Biochemist: What is the target?

Structural biologist: A YD repeat-containing protein from Paraburkholderia, possibly just one domain of it. The binder is a nanobody, numbered sequentially along its chain.

Biochemist: Here is the target: MNVSNIPPAPNTYANGQKQVQFNPSGAGGQAGQYIYYDEDGKKILSQNKSANGHVGFELDYRKDGTIFSSTITGADNVDKTMIYGSK

And the starting nanobody: QVQLVESGGGSVQAGGSLRLSCAASGNVYRIKSMGWFRQAPGKEREGVAALNTRLGTTYYADSVKGRFTVSLDNAKNTVYLQMNSLKPEDTALYYCAAALRFELDGLLDENNYDYWGQGTQVTVSA

Co-folded model of the target and the binder:
């Protein structure tokens, strides 16, 4: 068996670090939590997307890995954002 | 909740240059990508150039590679499209667009964009 025939993992940086982790909501399709990473494996942001790509919840991260903001978008399409203090 | 205003369109002879600007306002911290799209008369709108605002990666349609450059202002509130070596087939209404969803590909797919500007006309004469 030749493991070199395994295709490269999609959404992966050249150094082997994953770019995205998808946690499905359980109903199939593309709805769920998407966690995005930089080349050093640090989180950039997380978005909960519906089946049509609408973002209902978001965490945004600083370069040091701490949370910069969180946002909930309600059914009225109004954002409620908490911005966290630096350092 | 995001507003986009394009400027910089106009008329130019083939071989000339133009620089389009797109100023974003409102909840600009929510923007994850910005793109330029164009629609010529009688044609469907097509992606031209885009960038991911967090990673800085850029994307171009094959028809504009090497001639067009998309860039983002330091404040990250204004995206530019530098258009060089313009051809008559570049004549179109150019739109700026912004997306709230973060994507690693498909940045030239208009269906991924949530907010749109009014468009600015670019006309390239032979």
């Amino acid at each position: 068996m030749n493991v070199s025939n395994i295709p490269p993992a999609p959404n992966t940086y050249a150094n082997g670090q994953k770019q995205v982790q998808f946690n499905p909501s359980g109903a199939g399709g593309q709805a769920g939590q998407y966690i995005y990473y930089d080349e050093d494996g640090k989180k950039i942001l997380s978005q909960n997307k519906s089946a049509n790509g609408h973002v209902g919840f978001e965490l945004d991260y600083r370069k040091d890995g701490t949370i910069f903001s969180s946002t909930i978008t309600g059914a009225d399409n109004v954002d409620k954002t908490m911005i966290y203090g630096s350092k | 909740q995001v507003q986009l205003v394009e400027s910089g369109g106009g008329s130019v002879q083939a071989g000339g240059s133009l620089r389009l600007s797109c100023a974003a306002s409102g909840n600009v911290y929510r923007i994850k990508s910005m793109g330029w799209f164009r629609q010529a008369p009688g044609k469907e709108r097509e992606g031209v150039a885009a960038l991911n605002t967090r990673l800085g990666t850029t994307y171009y349609a094959d028809s504009v590679k090497g001639r067009f450059t998309v860039s983002l202002d330091n404040a990250k509130n204004t995206v530019y499209l530098q258009m060089n070596s313009l051809k008559p087939e570049d004549t179109a209404l150019y739109y700026c667009a912004a997306a709230l969803r973060f994507e690693l590909d498909g940045l030239l797919d208009e269906n991924n964009y949530d907010y749109w500007g009014q468009g600015t006309q670019v006309t390239v004469s032979a």

Where is the site?

Structural biologist: Mostly on strands, which carry the target's Y36, I44 and L45 and the acidic E58, D60 and D79. Every structure, gain, loss or tie we discuss is a computational estimate, not a measurement.

Biochemist: Does N27->R + F102->Y give the nanobody better predicted affinity?

Structural biologist: Yes, better. In CDR1, a hydrogen bond to the target's D79 becomes a salt bridge with packing, the likelier source of the gain. In CDR3, tyrosine keeps phenylalanine's contacts, including those with the target's Y36 and L45. This becomes the working design.

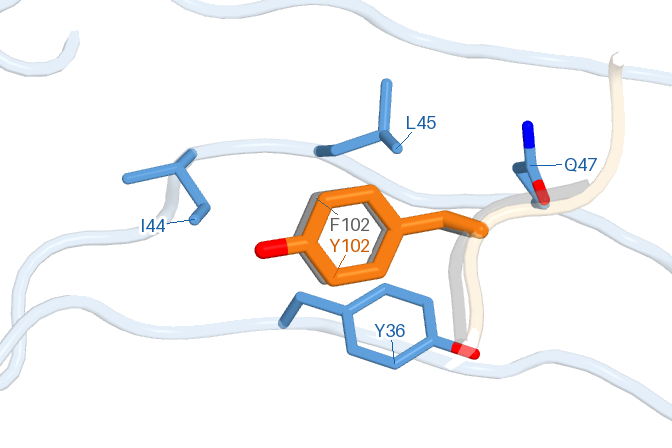
F102->Y beside the target's Y36, I44, L45 and Q47, with the old side chain gray, the new one orange and target residues blue. Only one of the repeated predictions is pictured each time, with dashes for its possible hydrogen bonds; only those that persist from model to model count as bonds in the text.

Biochemist: Does R54->Y + R101->I improve modelled recognition?

Structural biologist: No, it worsens. Isoleucine adds packing on the target's K49 and V55, but in CDR2, tyrosine trades a salt bridge to the target's D60 for a hydrogen bond and packing. The lost charge pair may outweigh the added contact.

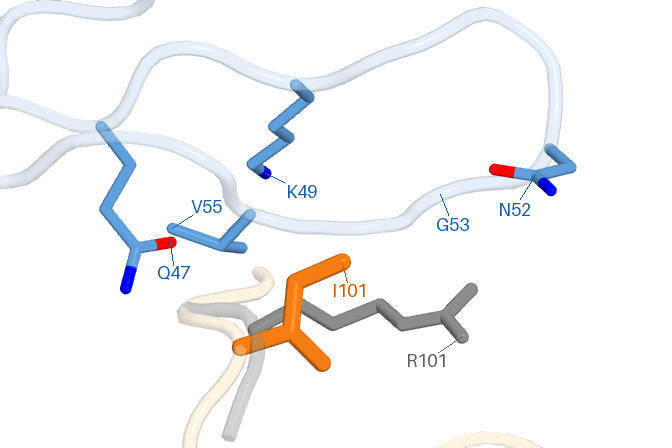
R101->I near the target's K49, G53 and V55.

Biochemist: Is R27->M + Y102->N expected to make the binder stickier?

Structural biologist: No, far less sticky, with no reliable binding arrangement. Methionine cannot form a salt bridge with the target's D79, and asparagine has no ring to lay on its Y36 and L45. Either loss could be responsible.

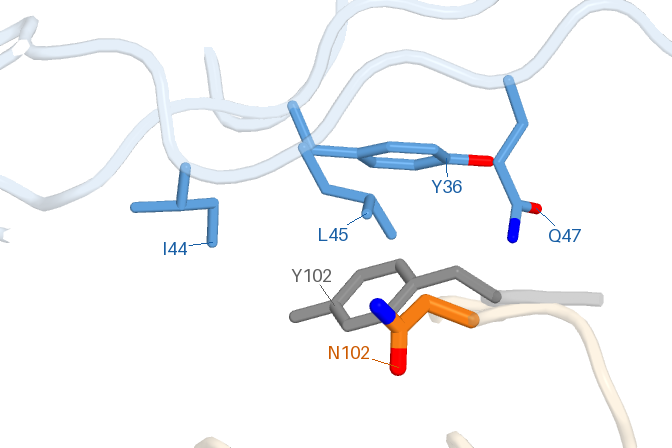
Y102->N, laid onto the earlier pose, by the target's Y36 and L45.

Biochemist: Does R30->G + L104->S leave the target bound more firmly in the prediction?

Structural biologist: No, far less firmly, and the placement is uncertain. Glycine gives up salt bridges to the target's E58 and D79, while serine is probably too small and polar to replace leucine against its V20 and Y36.

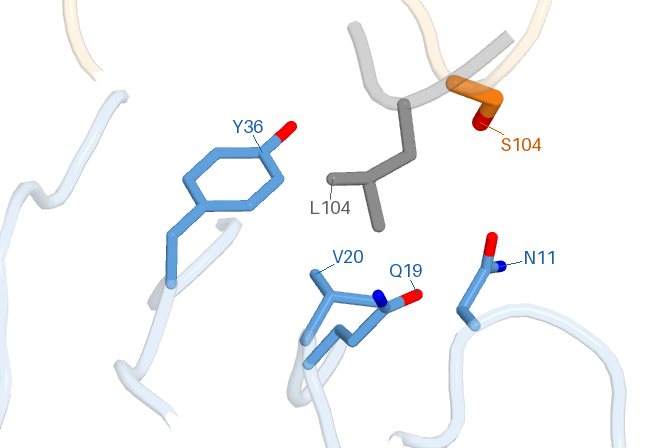
L104->S, laid onto the earlier pose, near the target's Q19, V20 and Y36.

Biochemist: Does Y29->L + R101->D raise the computed affinity?

Structural biologist: Yes, it does. Leucine loses the hydrogen bond to the target's T81 and only grazes it, and aspartate makes no lasting contact, so the local changes don't explain the gain. The pose shifts, however, bringing the binder's L55 onto the target's D38 and I44 while some other contacts lapse. Both substitutions enter the working design.

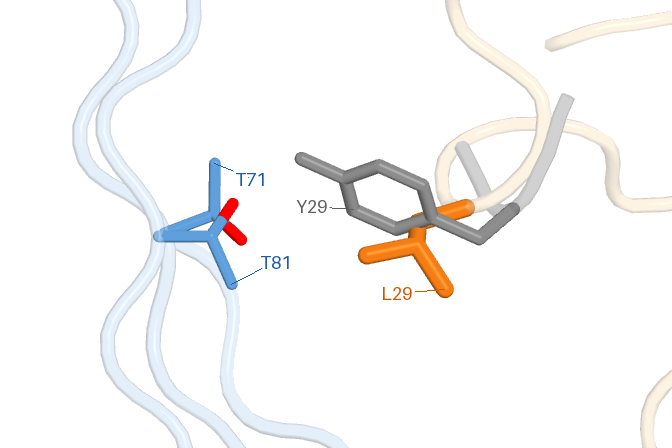
Y29->L near the target's T71 and T81.

Biochemist: What does R27->N + A99->T + Y102->L do to predicted recognition?

Structural biologist: It worsens sharply, leaving no trustworthy pose. The salt bridge to the target's D79 goes, as does the ring against its Y36 and L45. The binder's A99 has no stable target contact to lose, so threonine's part is unclear.

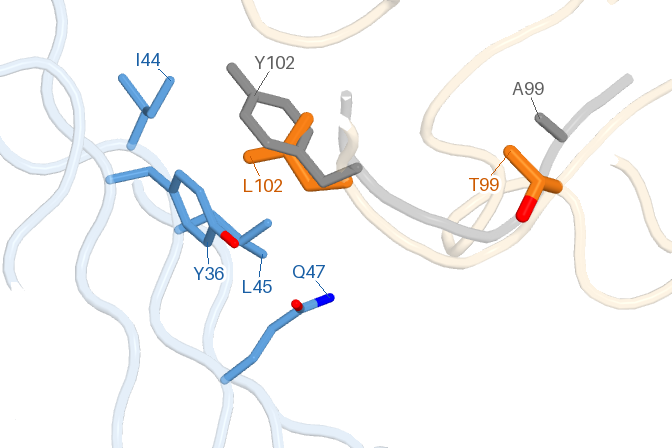
Y102->L and A99->T, with the target's Y36, I44 and L45.

Biochemist: Does T57->M + L104->F make the modelled binder stickier?

Structural biologist: No, much less sticky. Methionine reaches the target's Y13, where threonine made no steady contact, and phenylalanine touches its Y36 as well as Q19. These added contacts don't account for the drop, and neither substitution can be singled out.

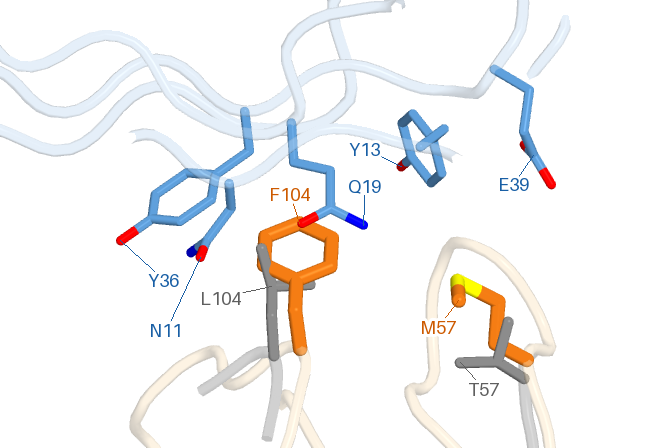
L104->F and T57->M near the target's Y13, Q19 and Y36.

Biochemist: Would you expect a firmer hold with R30->N + K32->F + R54->K?

Structural biologist: No, the predicted hold is far weaker, with no dependable pose. All three original residues form salt bridges with the target's E58, and the arginines also reach its D79 or D60. Only position 54 stays positive, probably too little for this acidic patch.

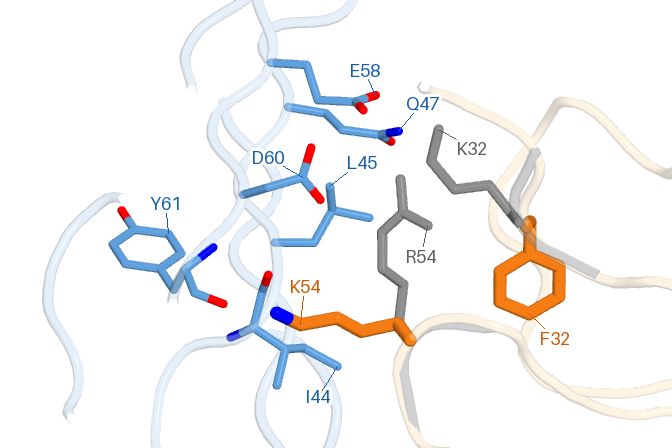
R54->K and K32->F, laid onto the earlier pose, near the target's L45, E58 and D60.

Biochemist: Does R30->K + Y102->F + L104->F give better predicted affinity than the working design has?

Structural biologist: Yes, better. Lysine keeps the salt bridge to the target's E58, though not to D79. The binder's F102 packs on the target's I44 as well as Y36 and L45, and its F104 adds contact with Y36. Fuller hydrophobic packing plausibly helps, and all three are carried forward. L104->F is evidently tolerable here, which casts some suspicion on T57->M in the earlier pair.

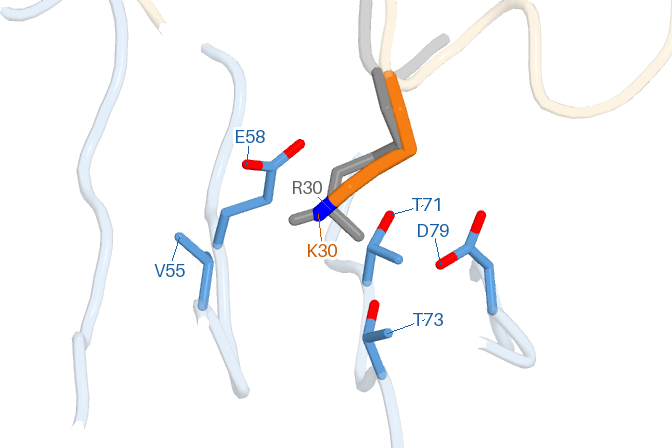
R30->K near the target's E58, T73 and D79.

Biochemist: Does R27->F + K30->R + F104->L confer improved recognition in the model?

Structural biologist: No, predicted recognition is far poorer, and no pose is convincing. The binder's R30 and L104 both served in earlier working designs, so I suspect F27, which cannot offer the target's D79 a positive charge.

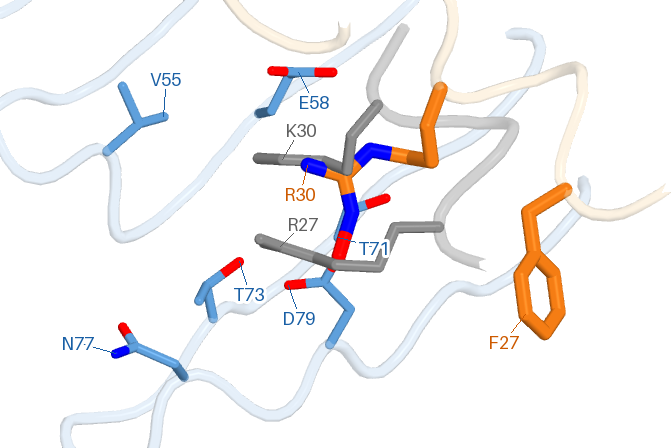
K30->R and R27->F near the target's E58, N77 and D79.

Biochemist: Is the mutant with R27->Q + L55->Q predicted to be stickier?

Structural biologist: No, far less sticky, and it lacks a settled placement. One glutamine removes the charge facing the target's D79, and the other puts a polar amide where leucine rests on its D38 and I44. Both could hurt.

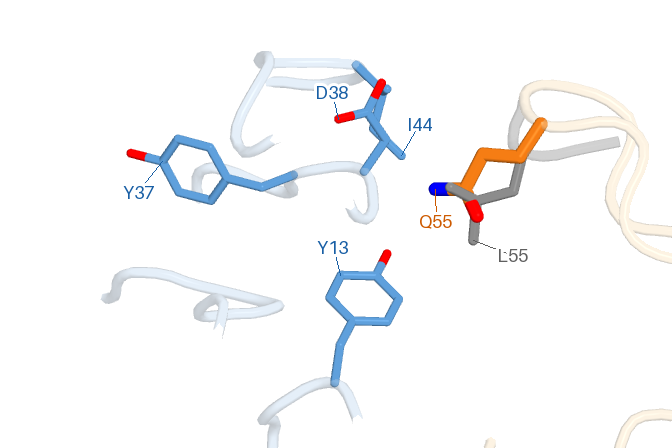
L55->Q, laid onto the earlier pose, beside the target's D38 and I44.

Biochemist: I'm curious whether R54->Y + F102->V + F104->K holds the target more firmly in the calculation.

Structural biologist: No, much less firmly, without a credible pose. The salt bridge to the target's D60 goes, along with both rings on its Y36. The earlier mutant carrying Y54 still had a defined pose, so losing the rings may be the greater problem.

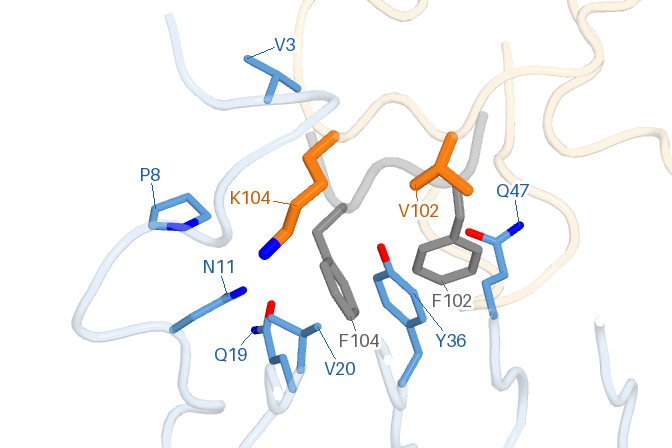
F104->K and F102->V near the target's Q19, V20 and Y36.

Biochemist: Does L29->V + F104->H improve the expected affinity?

Structural biologist: No, it is far poorer. Valine touches the target's D79 instead of T81. Histidine hydrogen-bonds to the target's Y13 and still meets Q19, but leaves Y36. A smaller, more polar ring may suit that surface less well.

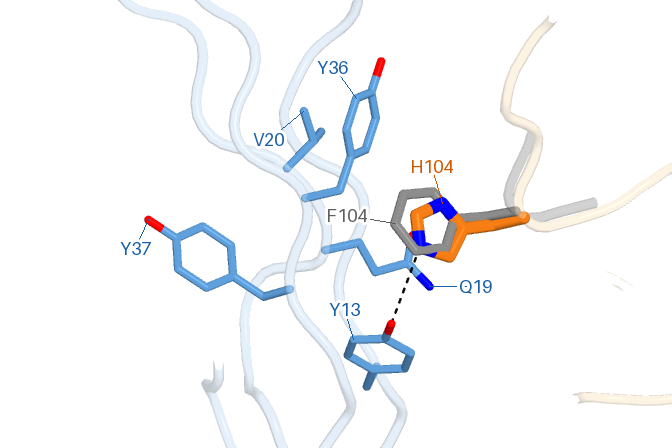
F104->H among the target's Y13, Q19 and Y36.

Biochemist: Is computed recognition better with R27->K + K32->H + R54->N?

Structural biologist: No, much worse, and the docking is unresolved. Lysine keeps the charge facing the target's D79, but mostly neutral histidine and uncharged asparagine are poor replacements in the salt bridges to its E58 and D60. This says little about lysine alone.

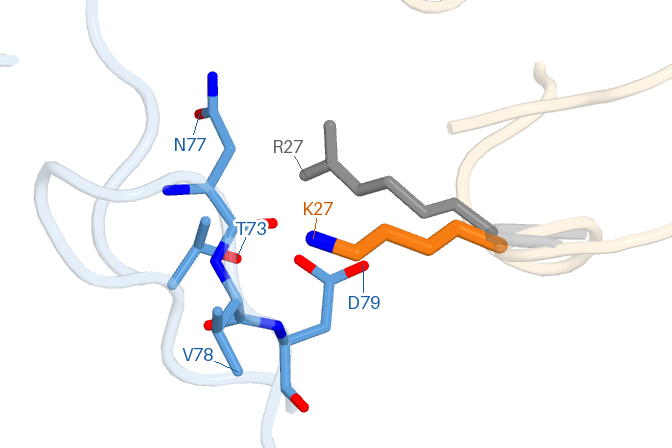
R27->K, laid onto the earlier pose, by the target's N77 and D79.

Biochemist: Should L29->T + K30->G + R54->F make the binder stickier?

Structural biologist: No, it is predicted to be far less sticky, with no clear pose. The leucine on the target's T81 goes, and positive charges facing its E58 and D60 again disappear together, which seems the larger cost.

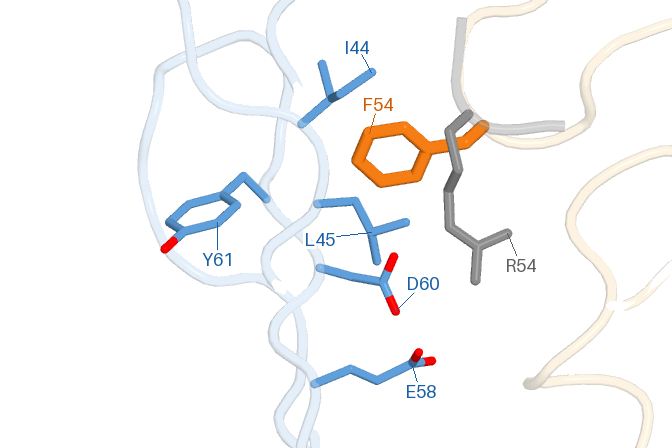
R54->F, laid onto the earlier pose, near the target's I44, E58 and D60.

Biochemist: Does L55->F + F104->Y tighten the modelled grip?

Structural biologist: No, it loosens greatly. Phenylalanine keeps leucine's contacts and adds the target's K63. Tyrosine keeps the old packing, reaches the target's Y13 and hydrogen-bonds to the backbone of its Q19 and Y37. The binder's R54 stops packing on the target's D60, but that hardly explains so large a fall.

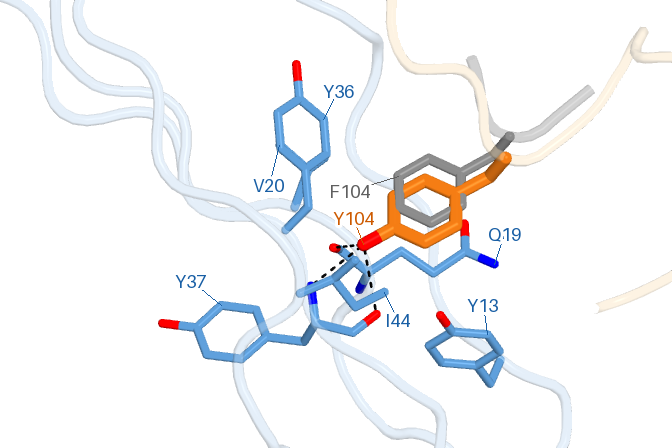
F104->Y near the target's Y13, Q19, Y36 and Y37.

Biochemist: Does K30->R + K32->S + F104->S give better predicted affinity?

Structural biologist: No, far poorer, with no reliable placement. The binder's R30 has been tolerated before, so the serines are likelier causes. One forfeits contact with the target's E58 and L45, the other the ring against its Q19 and Y36.

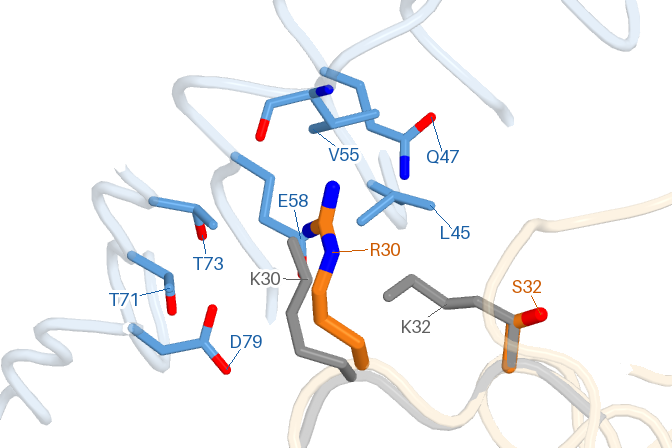
K30->R and K32->S, laid onto the earlier pose, near the target's L45, E58 and D79.

Biochemist: Which design is best overall?

Structural biologist: The one carrying N27->R + Y29->L + R30->K + R101->D + L104->F. It is predicted to bind far better than the starting nanobody, with a confidently modelled interface.

Its sequence is: QVQLVESGGGSVQAGGSLRLSCAASGRVLKIKSMGWFRQAPGKEREGVAALNTRLGTTYYADSVKGRFTVSLDNAKNTVYLQMNSLKPEDTALYYCAAALDFEFDGLLDENNYDYWGQGTQVTVSA

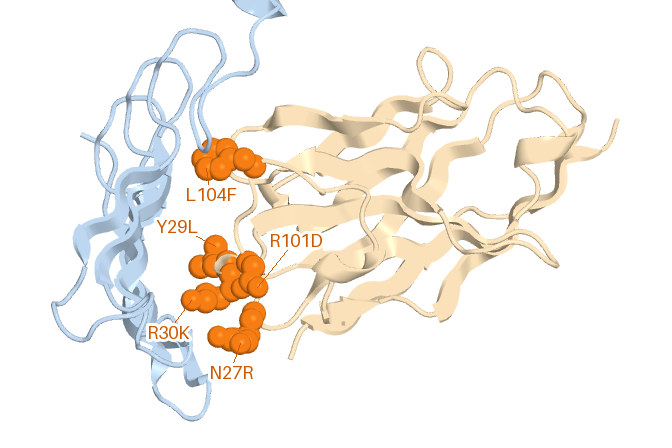
The final complex, with the target pale blue, the binder pale orange and side chains that differ from the start as orange spheres.

Biochemist: So what does this target want from a binder?

Structural biologist: The predictions favor positive charges along its acidic strands: the binder's R27 against the target's D79, K30 and K32 against E58, and R54 against D60. They also favor hydrophobic packing, with the binder's F102 on the target's Y36, I44 and L45, F104 on Q19 and Y36, L55 on D38 and I44, and L29 on T81. Arginine at binder position 30 and tyrosine at 102 appear workable too.

They disfavor removing those charges, losing the ring at 102, or putting small or polar side chains at 104, and extra contacts alone do not ensure a gain. Since every mutant combines substitutions, these preferences remain inferences.